# Substitutions in an antibody Fv against UPF0178 protein BA_3063

The target was UPF0178 protein BA_3063/GBAA_3063/BAS2849.

Target sequence: MKIYVDADACPVKDVIIFEATKAEIPVILVTSFSHYSNAEQPKGVETIYVDSGADAADYRIMQLAQKEDLIVTQDYGLASLALAKGCIVLHHKGYKYTNENIEQLLQTRYLSAMVRKSGKRTKGPKPFTAEDKEKFRALFKSMIAL

Starting Fv, with heavy (HC) and light (LC) chains each numbered sequentially: VH: EVQLQESGAELMKPGASVKISCKATGYNVVDYVMEWIKQRPGHSLEWIGEIFQSLKAAYYNEKVKGKVTFTADASSNTAYMQLSSLTSEDSAVYYCARSSKDNKYWGQGTTLTVSS VL: DIELTQSPATLSVTPGDSVSLSCRASQSVDRELHWYQQKSHESPRLLIKYATTLISGIPSRFSGSGSGTDFTLSINSVETEDFGVYFCQQDLLKVSTFGGGTKLDIK

Predicted complex (target, then binder):
């Protein structure tokens, strides 16, 4: 198993690195060059930089990820593709993408876009909380066990 | 070949501070999570917390927040646990431990006695 | 915090007997449960990780089962070296916890 993280806006990178290092599972952070950092990464963590552009990280992750690898992303399009490849796919808010729920998530995104096109405002995403982080930690640890 | 060697037994007075060391061999202490566990005589094991120095991350059991501080030093390859404001409730054996993919490595334990 | 309740507190057996030790969690810990053996005046020794995975070098007479809230450590044909205290640990949440222990004594 390897872990791929769509890292540009991932609020749980510290949790992923911490728990994956305990399990000795490699972590690959995929991020754009616009977020380049000289910061050292712990042993077992690699950063892959991609060009700044729509879906560049998604494309790179899908090239590298194999069946039974774990992917952390907030992008439903990437999640759908990764599920089809047989990956374990997690959202940073502490839920697992499934073939069943991905259809509902995509429909909700479509309806929200239609409301915005009508000139009505939708609520933005809720802020990421400490409770969300702990929910993700518990889920992530259970997925990397065995 | 992973080994953890803890500092020797400590006899302390109430209100003092103590720093227990855990020297690692066979790996770099800052590259892995180090756990600290307490065991009072006749009691179960109590998880105190853990440190991952390369992330500058430490997590503590809420019960010891403000009493315990973890550090690690790459040059000496040694992790440390400092306990402050010692009471008789702090009299215990203290273990450092490191989990790996295949096993868990433990220090030999440091006996702390706090005597009024 | 997740509480772990071990039973029985003490179990007296003769070498050659087969035994089962119970650990019950106050809420689901999924498979994040580990078993340790501690002999008198020694550090704990990991026996089983993730409920069922036997650690390399541990005798095959040890096995683990369960998931969620109910877990069992089994020892087939207890040997004299197996006497000591057994602890379960959960590591699912940020705060890890241990059970109270089961003492395995010679009858």
């Amino acid at each position: 198993m390897k872990i791929y993280v769509d890292a540009d806006a991932c609020p749980v990178k510290d949790v992923i690195i911490f728990e994956a290092t305990k399990a000795e599972i490699p972590v690959i952070l995929v991020t754009s060059f616009s977020h380049y950092s000289n910061a050292e990464q712990p042993k077992g963590v690699e950063t892959i930089y991609v060009d700044s552009g729509a879906d560049a990280a998604d494309y790179r992750i899908m090239q590298l990820a194999q069946k039974e690898d774990l992917i952390v992303t907030q992008d439903y399009g990437l999640a759908s593709l990764a599920l089809a490849k047989g990956c374990i796919v997690l959202h940073h808010k502490g839920y697992k993408y499934t073939n069943e729920n991905i259809e509902q998530l995509l429909q909700t995104r479509y309806l929200s876009a239609m409301v915005r096109k009508s000139g009505k405002r939708t609520k933005g995403p809720k802020p990421f909380t400490a409770e969300d982080k702990e929910k993700f930690r518990a889920l992530f640890k259970s997925m990397i066990a065995l | 070949e992973v080994q953890l060697q803890e500092s020797g037994a400590e006899l302390m007075k109430p209100g003092a501070s103590v720093k227990i060391s855990c020297k690692a061999t066979g790996y770099n202490v800052v590259d892995y999570v180090m756990e600290w566990i307490k065991q009072r005589p006749g009691h179960s094991l109590e998880w105190i917390g853990e440190i991952f120095q390369s992330l500058k991350a430490a997590y503590y059991n809420e019960k010891v927040k403000g009493k315990v501080t973890f550090t690690a030093d790459a040059s000496s390859n040694t992790a440390y646990m400092q306990l402050s404001s010692l009471t008789s409730e702090d009299s215990a054996v203290y273990y450092c431990a490191r989990s790996s993919k295949d096993n868990k490595y433990w220090g030999q334990g440091t006996t702390l006695t706090v005597s009024s | 915090d997740i509480e772990l309740t071990q039973s029985p507190a003490t179990l007296s057996v003769t070498p050659g007997d087969s035994v089962s030790l119970s650990c019950r969690a106050s809420q689901s810990v999924d498979r994040e449960l580990h078993w340790y053996q501690q002999k008198s005046h020694e550090s704990p020794r990991l026996l089983i990780k993730y409920a069922t995975t036997l650690i390399s070098g541990i005798p095959s007479r040890f096995s683990g089962s369960g998931s969620g809230t109910d877990f069992t450590l089994s020892i087939n044909s207890v040997e004299t070296e197996d006497f000591g205290v057994y602890f379960c640990q959960q590591d699912l949440l940020k705060v890890s916890t241990f059970g109270g222990g089961t003492k395995l004594d010679i009858k």

All structures, and all verdicts on whether binding rose, fell or held, were computed rather than measured.

## HC E50->H

In the starting design, HC E50 in CDR-H2 lay against target F18 and formed a salt bridge with target K22, although it also sat near the like-charged target E19. Histidine here was predicted to diminish binding sharply. The mutant could not be placed reliably on the target. A mostly neutral histidine would give up the salt bridge, which probably outweighed any relief from repulsion.

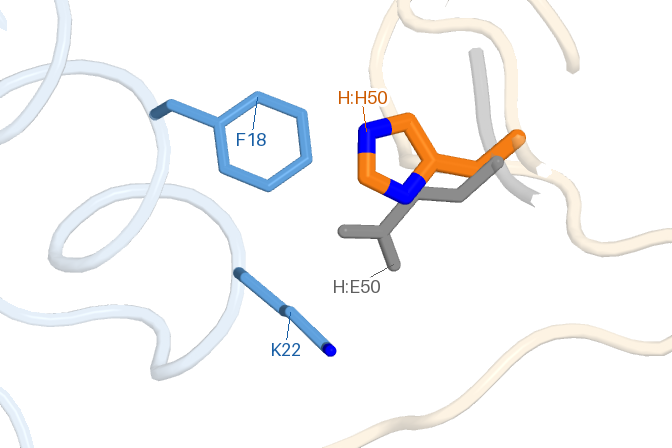
HC E50->H beside target F18 and K22, with the old side chain in gray, the new one in orange and target residues in blue. In every panel, a dashed line is a polar contact in that particular model; the discussion ignores those that don't recur across predictions.

## HC Y59->V

This substitution shortened HC Y59, another CDR-H2 residue resting on target F18. Predicted binding was far weaker than for the starting design, and no dependable pose emerged. Valine is hydrophobic, but it probably lacked the reach and broad face with which tyrosine met the target's aromatic ring.

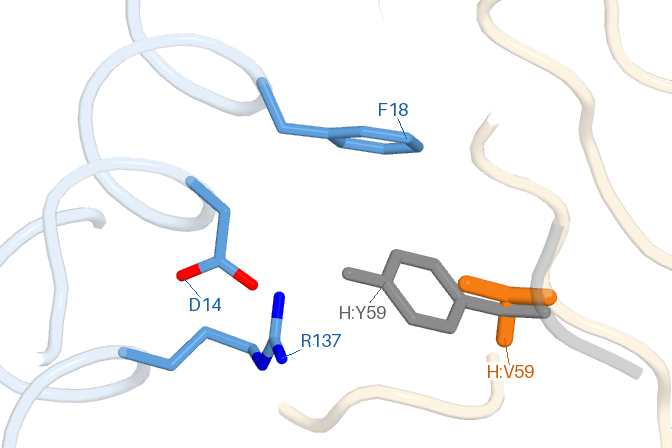
HC Y59->V with target D14, F18 and R137.

## HC D31->P/F52->W

HC D31 in CDR-H1 only grazed target T21 and K43, whereas HC F52 in CDR-H2 packed against target F18, T21 and P42. Replacing both was predicted to diminish binding greatly. The binding mode was uncertain. Proline may have distorted its loop, or tryptophan may have been too bulky, but their effects could not be separated.

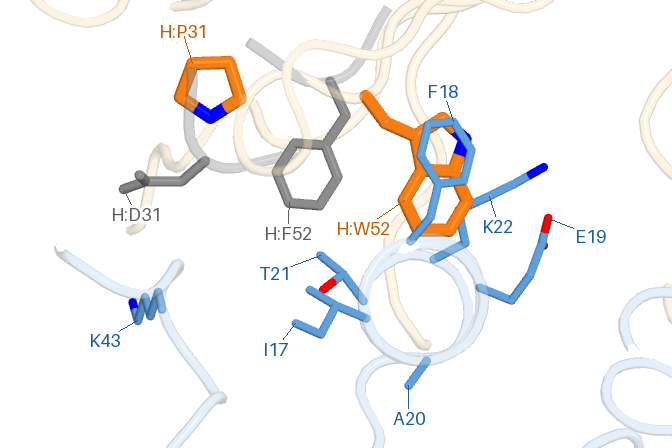
HC D31->P/F52->W laid onto the earlier design's pose, with target I17, F18, T21, K22 and K43 among the residues drawn.

## HC E50->F

Phenylalanine replaced the glutamate that touched target F18 and paired with target K22. The mutant's predicted binding was much weaker, and its contacts could not be assigned with confidence. Although an aromatic ring might seem a good partner for target F18, the histidine and phenylalanine results together suggested that this position needed its negative charge, had little room for a ring, or both.

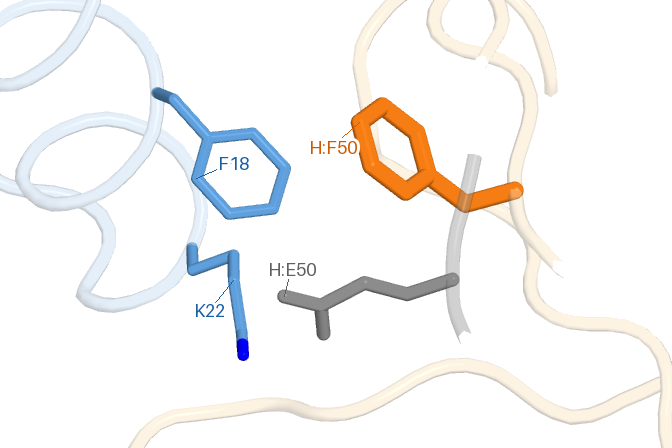
HC E50->F with target F18 and K22.

## HC S99->T

HC S99 in CDR-H3 made only glancing contact with target K22. Threonine left predicted binding about the same, so the starting design remained the current lead. The new side chain brushed the same lysine just as lightly, and its extra methyl group apparently found nothing to engage.

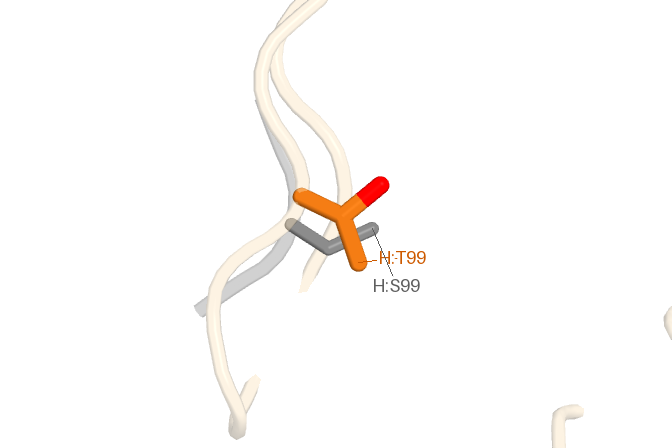
HC S99->T, with no target residue near enough to be drawn.

## HC S100->D

The neighboring HC S100 lay just within reach of target K22 and E24. With aspartate in its place, predicted binding was far weaker. No trustworthy pose was obtained. An acid could in principle have paired with the lysine, but repulsion from target E24 or the cost of burying a charge may have dominated.

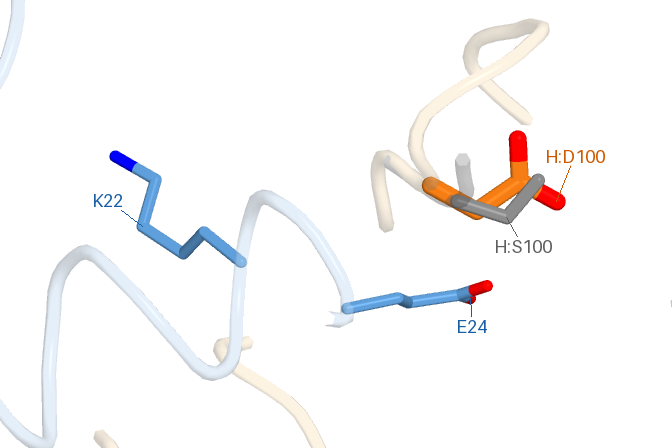
HC S100->D with target K22 and E24.

## HC Y32->I

HC Y32 in CDR-H1 skimmed target E24 and K43. Exchanging it for isoleucine was predicted to boost binding, and this mutant became the current lead.

HC I32 made only slight contact with target T21. Elsewhere, HC K101 lost its backbone hydrogen bond to target E24, and LC K94 stopped packing against target E134. These contacts did not explain the gain.

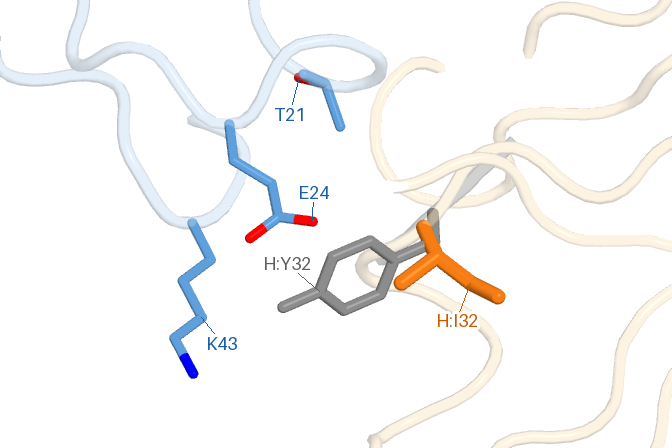
HC Y32->I with target T21, E24 and K43.

## HC Y59->W/S99->Y/S100->W

Larger aromatic residues replaced HC Y59, which leaned on target F18, and two CDR-H3 serines at the margin of the interface: HC S99 near target K22, and HC S100 near target K22 and E24. Relative to the current lead, the combination was predicted to diminish binding severely. It gave no reliable pose. Crowding was a plausible cause, though no single substitution could be blamed.

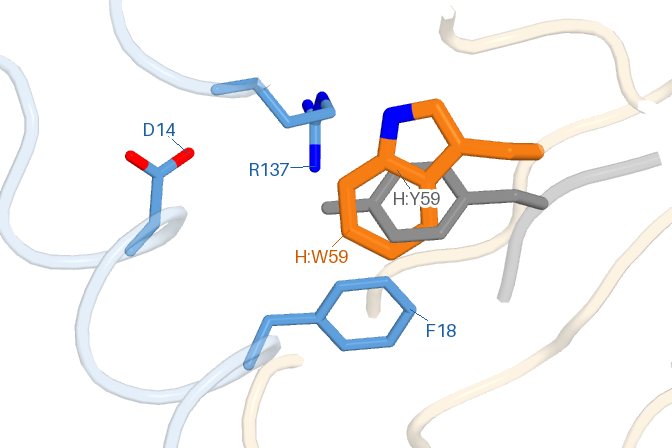
HC Y59->W with target D14, F18 and R137.

## LC E32->P/Y50->M

LC E32 in CDR-L1 packed against target K141, and LC Y50 in CDR-L2 against target A145, a helical turn away. Predicted binding was stronger with proline and methionine, and both were carried forward in the current lead alongside HC I32.

LC M50 kept the contact with target A145, while LC P32 only brushed target K141, S142 and A145. The additions came elsewhere: LC D30 formed a hydrogen bond to target S142, LC R31 reached target L146, and HC K101 regained its backbone hydrogen bond to target E24. The pair may have let CDR-L1 settle better against the helix, but neither substitution was tested alone.

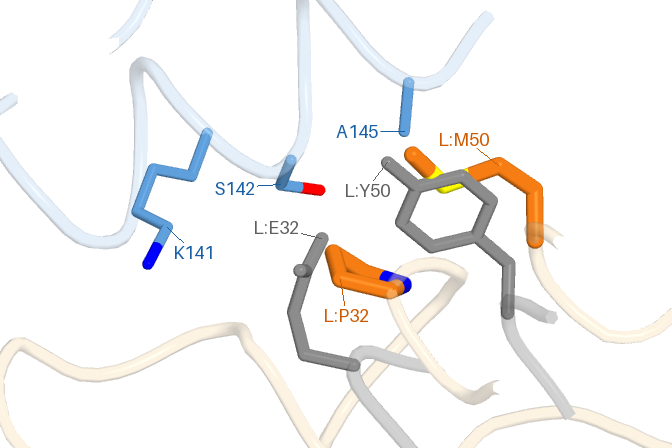
LC E32->P/Y50->M with target K141, S142 and A145.

## LC D91->L/L92->D

This mutant swapped neighboring residues in CDR-L3. In the current lead, LC D91 formed salt bridges with target K22 and K141 and a backbone hydrogen bond to the latter, while LC L92 covered target A138. The swap made predicted binding much weaker and was not kept.

LC L91 retained the backbone bond but could not form salt bridges, and LC D92 scarcely reached target A138 and K141. The hydrogen bond from LC D30 to target S142 also disappeared, as did a close approach of like charges between LC K94 and target R137. Lost charge pairing, lost nonpolar packing, or both could have been responsible.

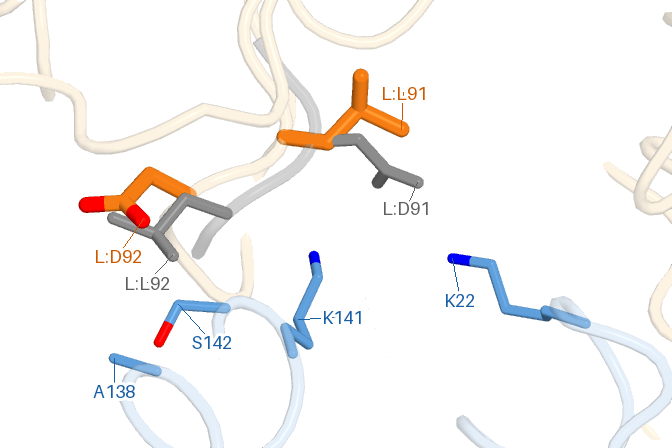
LC D91->L/L92->D with target K22, A138, K141 and S142.

## HC V33->G

HC V33 in CDR-H1 nestled against target F18 and K22. Removing its side chain was predicted to diminish binding markedly, and the current lead stood.

Glycine made no consistent contact with the target. HC F52 gained contact with target K22 but lost target P42, and HC D31 no longer packed against target K43. The valine probably both filled space beside the target helix and helped keep neighboring residues in position.

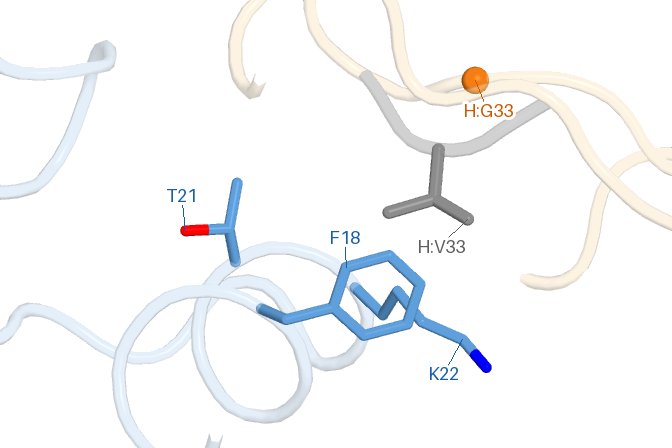
HC V33->G with target F18, T21 and K22.

## HC F52->A/LC K94->R

HC F52 spanned target F18, T21 and P42. LC K94 in CDR-L3 formed a salt bridge with target E134 and lay against target R137 despite their like charges. With alanine and arginine in their respective places, predicted binding was essentially unchanged, and neither was adopted.

LC R94 reproduced the lysine's contacts, whereas HC A52 touched only target F18. Packing was also lost between HC S54 and target P42, HC L55 and target D14, and HC K101 and target E24. A new salt bridge from HC E35 to target K22 and a hydrogen bond from LC R31 to the backbone of target S142 may have compensated. At least in this combination, a ring at HC 52 appeared dispensable.

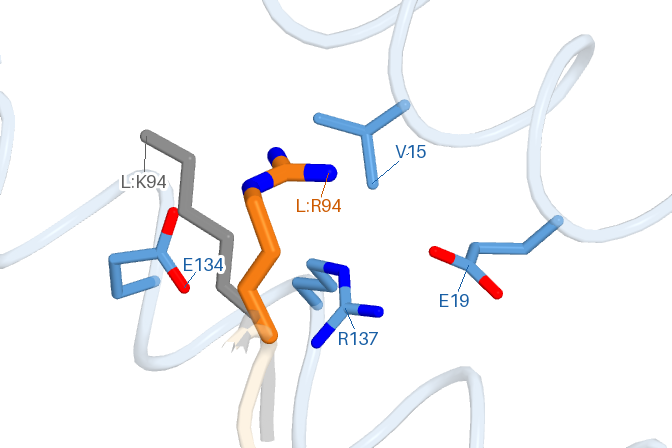
LC K94->R with target V15, E19, E134 and R137.

## HC F52->L/HC A57->V/LC P32->L

In CDR-H2, HC F52 contacted target F18, T21 and P42, and HC A57 also met target F18. LC P32 sat loosely beside target K141, S142 and A145. Together, the three substitutions were predicted to boost binding, making this mutant the current lead.

HC L52 kept target F18 and T21, HC V57 stayed on target F18, and LC L32 packed against target K141 and S142. HC Y59 also gained packing against target R137. Better fitting aliphatic side chains may have produced the gain, although their individual contributions were unknown. It came despite the loss of the LC D30 hydrogen bond to target S142 and the LC D91 salt bridges to target K22 and K141. Those bridges may therefore not have been the whole explanation for the earlier CDR-L3 swap's result.

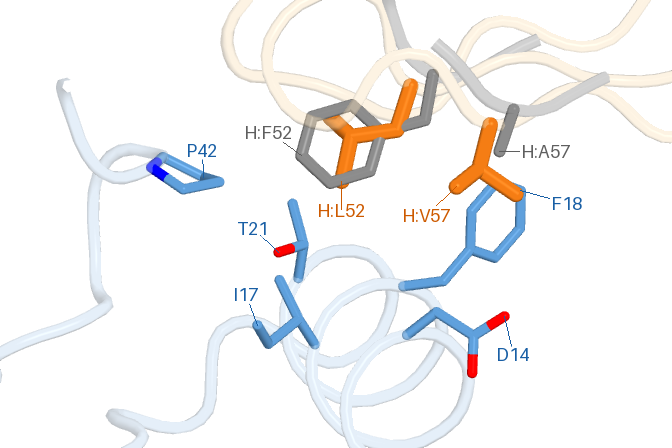
HC F52->L/A57->V with target D14, I17, F18, T21 and P42.

## HC L55->I/K101->R

HC L55 in CDR-H2 lay across target D14, I17, F18 and P42, and HC K101 in CDR-H3 rested on target E24. Predicted binding held about level after these substitutions, so the current lead was retained.

HC I55 kept the leucine's contacts except for target D14. HC R101 still packed against target E24 and added hydrogen bonds to it involving each residue's backbone. The changes may have offset each other, or each may have mattered little.

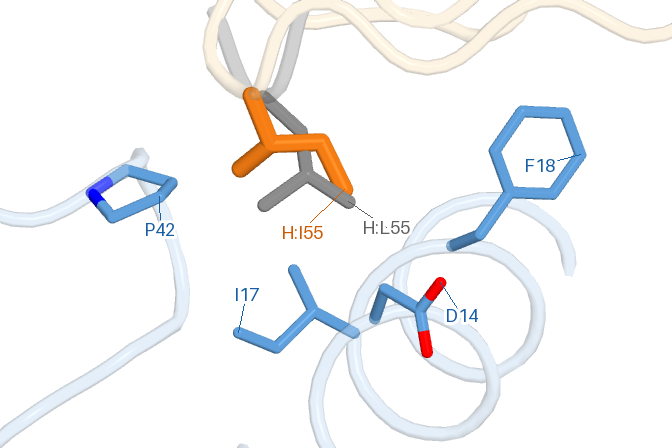
HC L55->I with target D14, I17, F18 and P42.

## HC V33->D/I51->F/Y59->D

HC V33 packed against target F18 and K22, while HC I51 in CDR-H2 hardly reached target F18. HC Y59 contacted target F18 and R137 and formed a hydrogen bond to that arginine. For the triple mutant, predicted binding was far weaker than for the current lead.

Neither HC D33 nor HC F51 held a steady target contact, and HC D59 kept target F18 but lost target R137. Nearby packing shifted, with HC E50 and L52 gaining target K22, HC D31 losing target K43, and HC S54 losing target P42. Aspartates probably suited the nonpolar surroundings of target F18 poorly, in keeping with the earlier sensitivity of HC 33 and 59, though HC F51 may also have contributed.

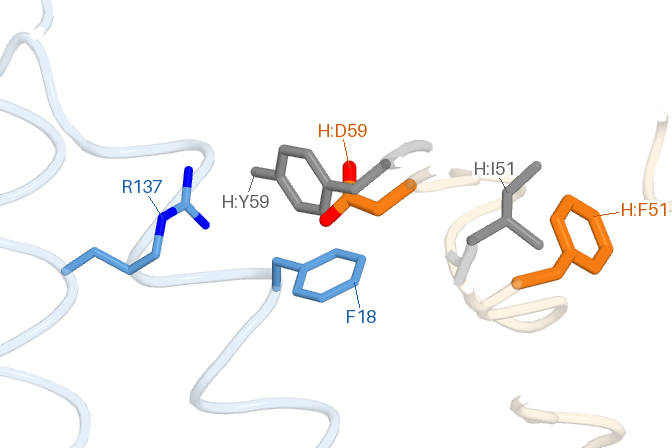
HC I51->F/Y59->D with target F18 and R137.

## The design with HC Y32->I/F52->L/A57->V and LC E32->L/Y50->M

The best design overall carried these five substitutions, with LC 32 reaching leucine by way of proline. Its predicted binding was far stronger than that of the starting Fv, and its interface was modelled with confidence.

Final sequence: VH: EVQLQESGAELMKPGASVKISCKATGYNVVDIVMEWIKQRPGHSLEWIGEILQSLKVAYYNEKVKGKVTFTADASSNTAYMQLSSLTSEDSAVYYCARSSKDNKYWGQGTTLTVSS VL: DIELTQSPATLSVTPGDSVSLSCRASQSVDRLLHWYQQKSHESPRLLIKMATTLISGIPSRFSGSGSGTDFTLSINSVETEDFGVYFCQQDLLKVSTFGGGTKLDIK

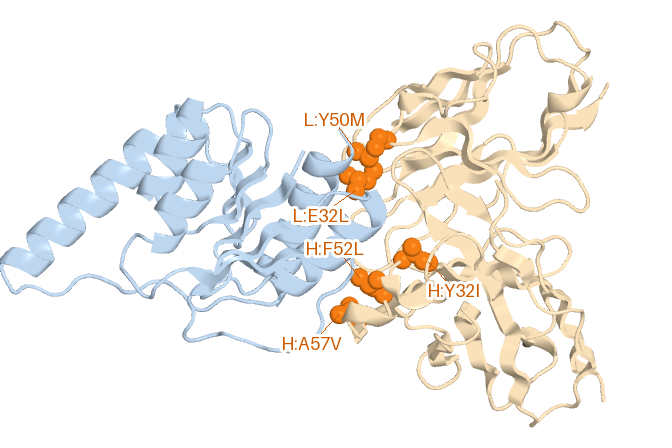
The whole final complex, with the target in pale blue, the binder in pale orange and side chains that differ from the start as orange spheres.

## What the predictions favored

The predictions favored a largely nonpolar enclosure around target F18, formed by HC V33, L52, L55, V57 and Y59, with HC E50 alongside to pair with target K22. Single substitutions gave the clearest support for keeping a small hydrophobic residue at HC 33, an acid at HC 50 and tyrosine at HC 59. HC 52 was more accommodating. At the edge, isoleucine was preferred to tyrosine at HC 32, and small neutral residues suited HC 99 and 100. The basic HC R98 and K101 met target E24, although the salt-bridging HC R98 was never varied.

Along the target helix running through E134 to A145, the favored design placed nonpolar side chains: LC L32 on target K141 and S142, LC M50 on target A145, and LC L92 on target A138. LC D91 and L93 supplied backbone hydrogen bonds to target K141, and LC K94 lay against target E134 and R137. The light-chain preferences rested on combined substitutions and were less certain position by position.

The predictions argued against histidine or phenylalanine at HC 50, trimming HC 33 or 59, and aspartate at HC 100. They also disfavored the combinations that introduced tryptophans into the heavy-chain loops, added aspartates around target F18, or swapped LC 91 and 92. Apart from the acid at HC 50, well-fitted nonpolar side chains appeared to matter more than extra bulk or additional polar bonds.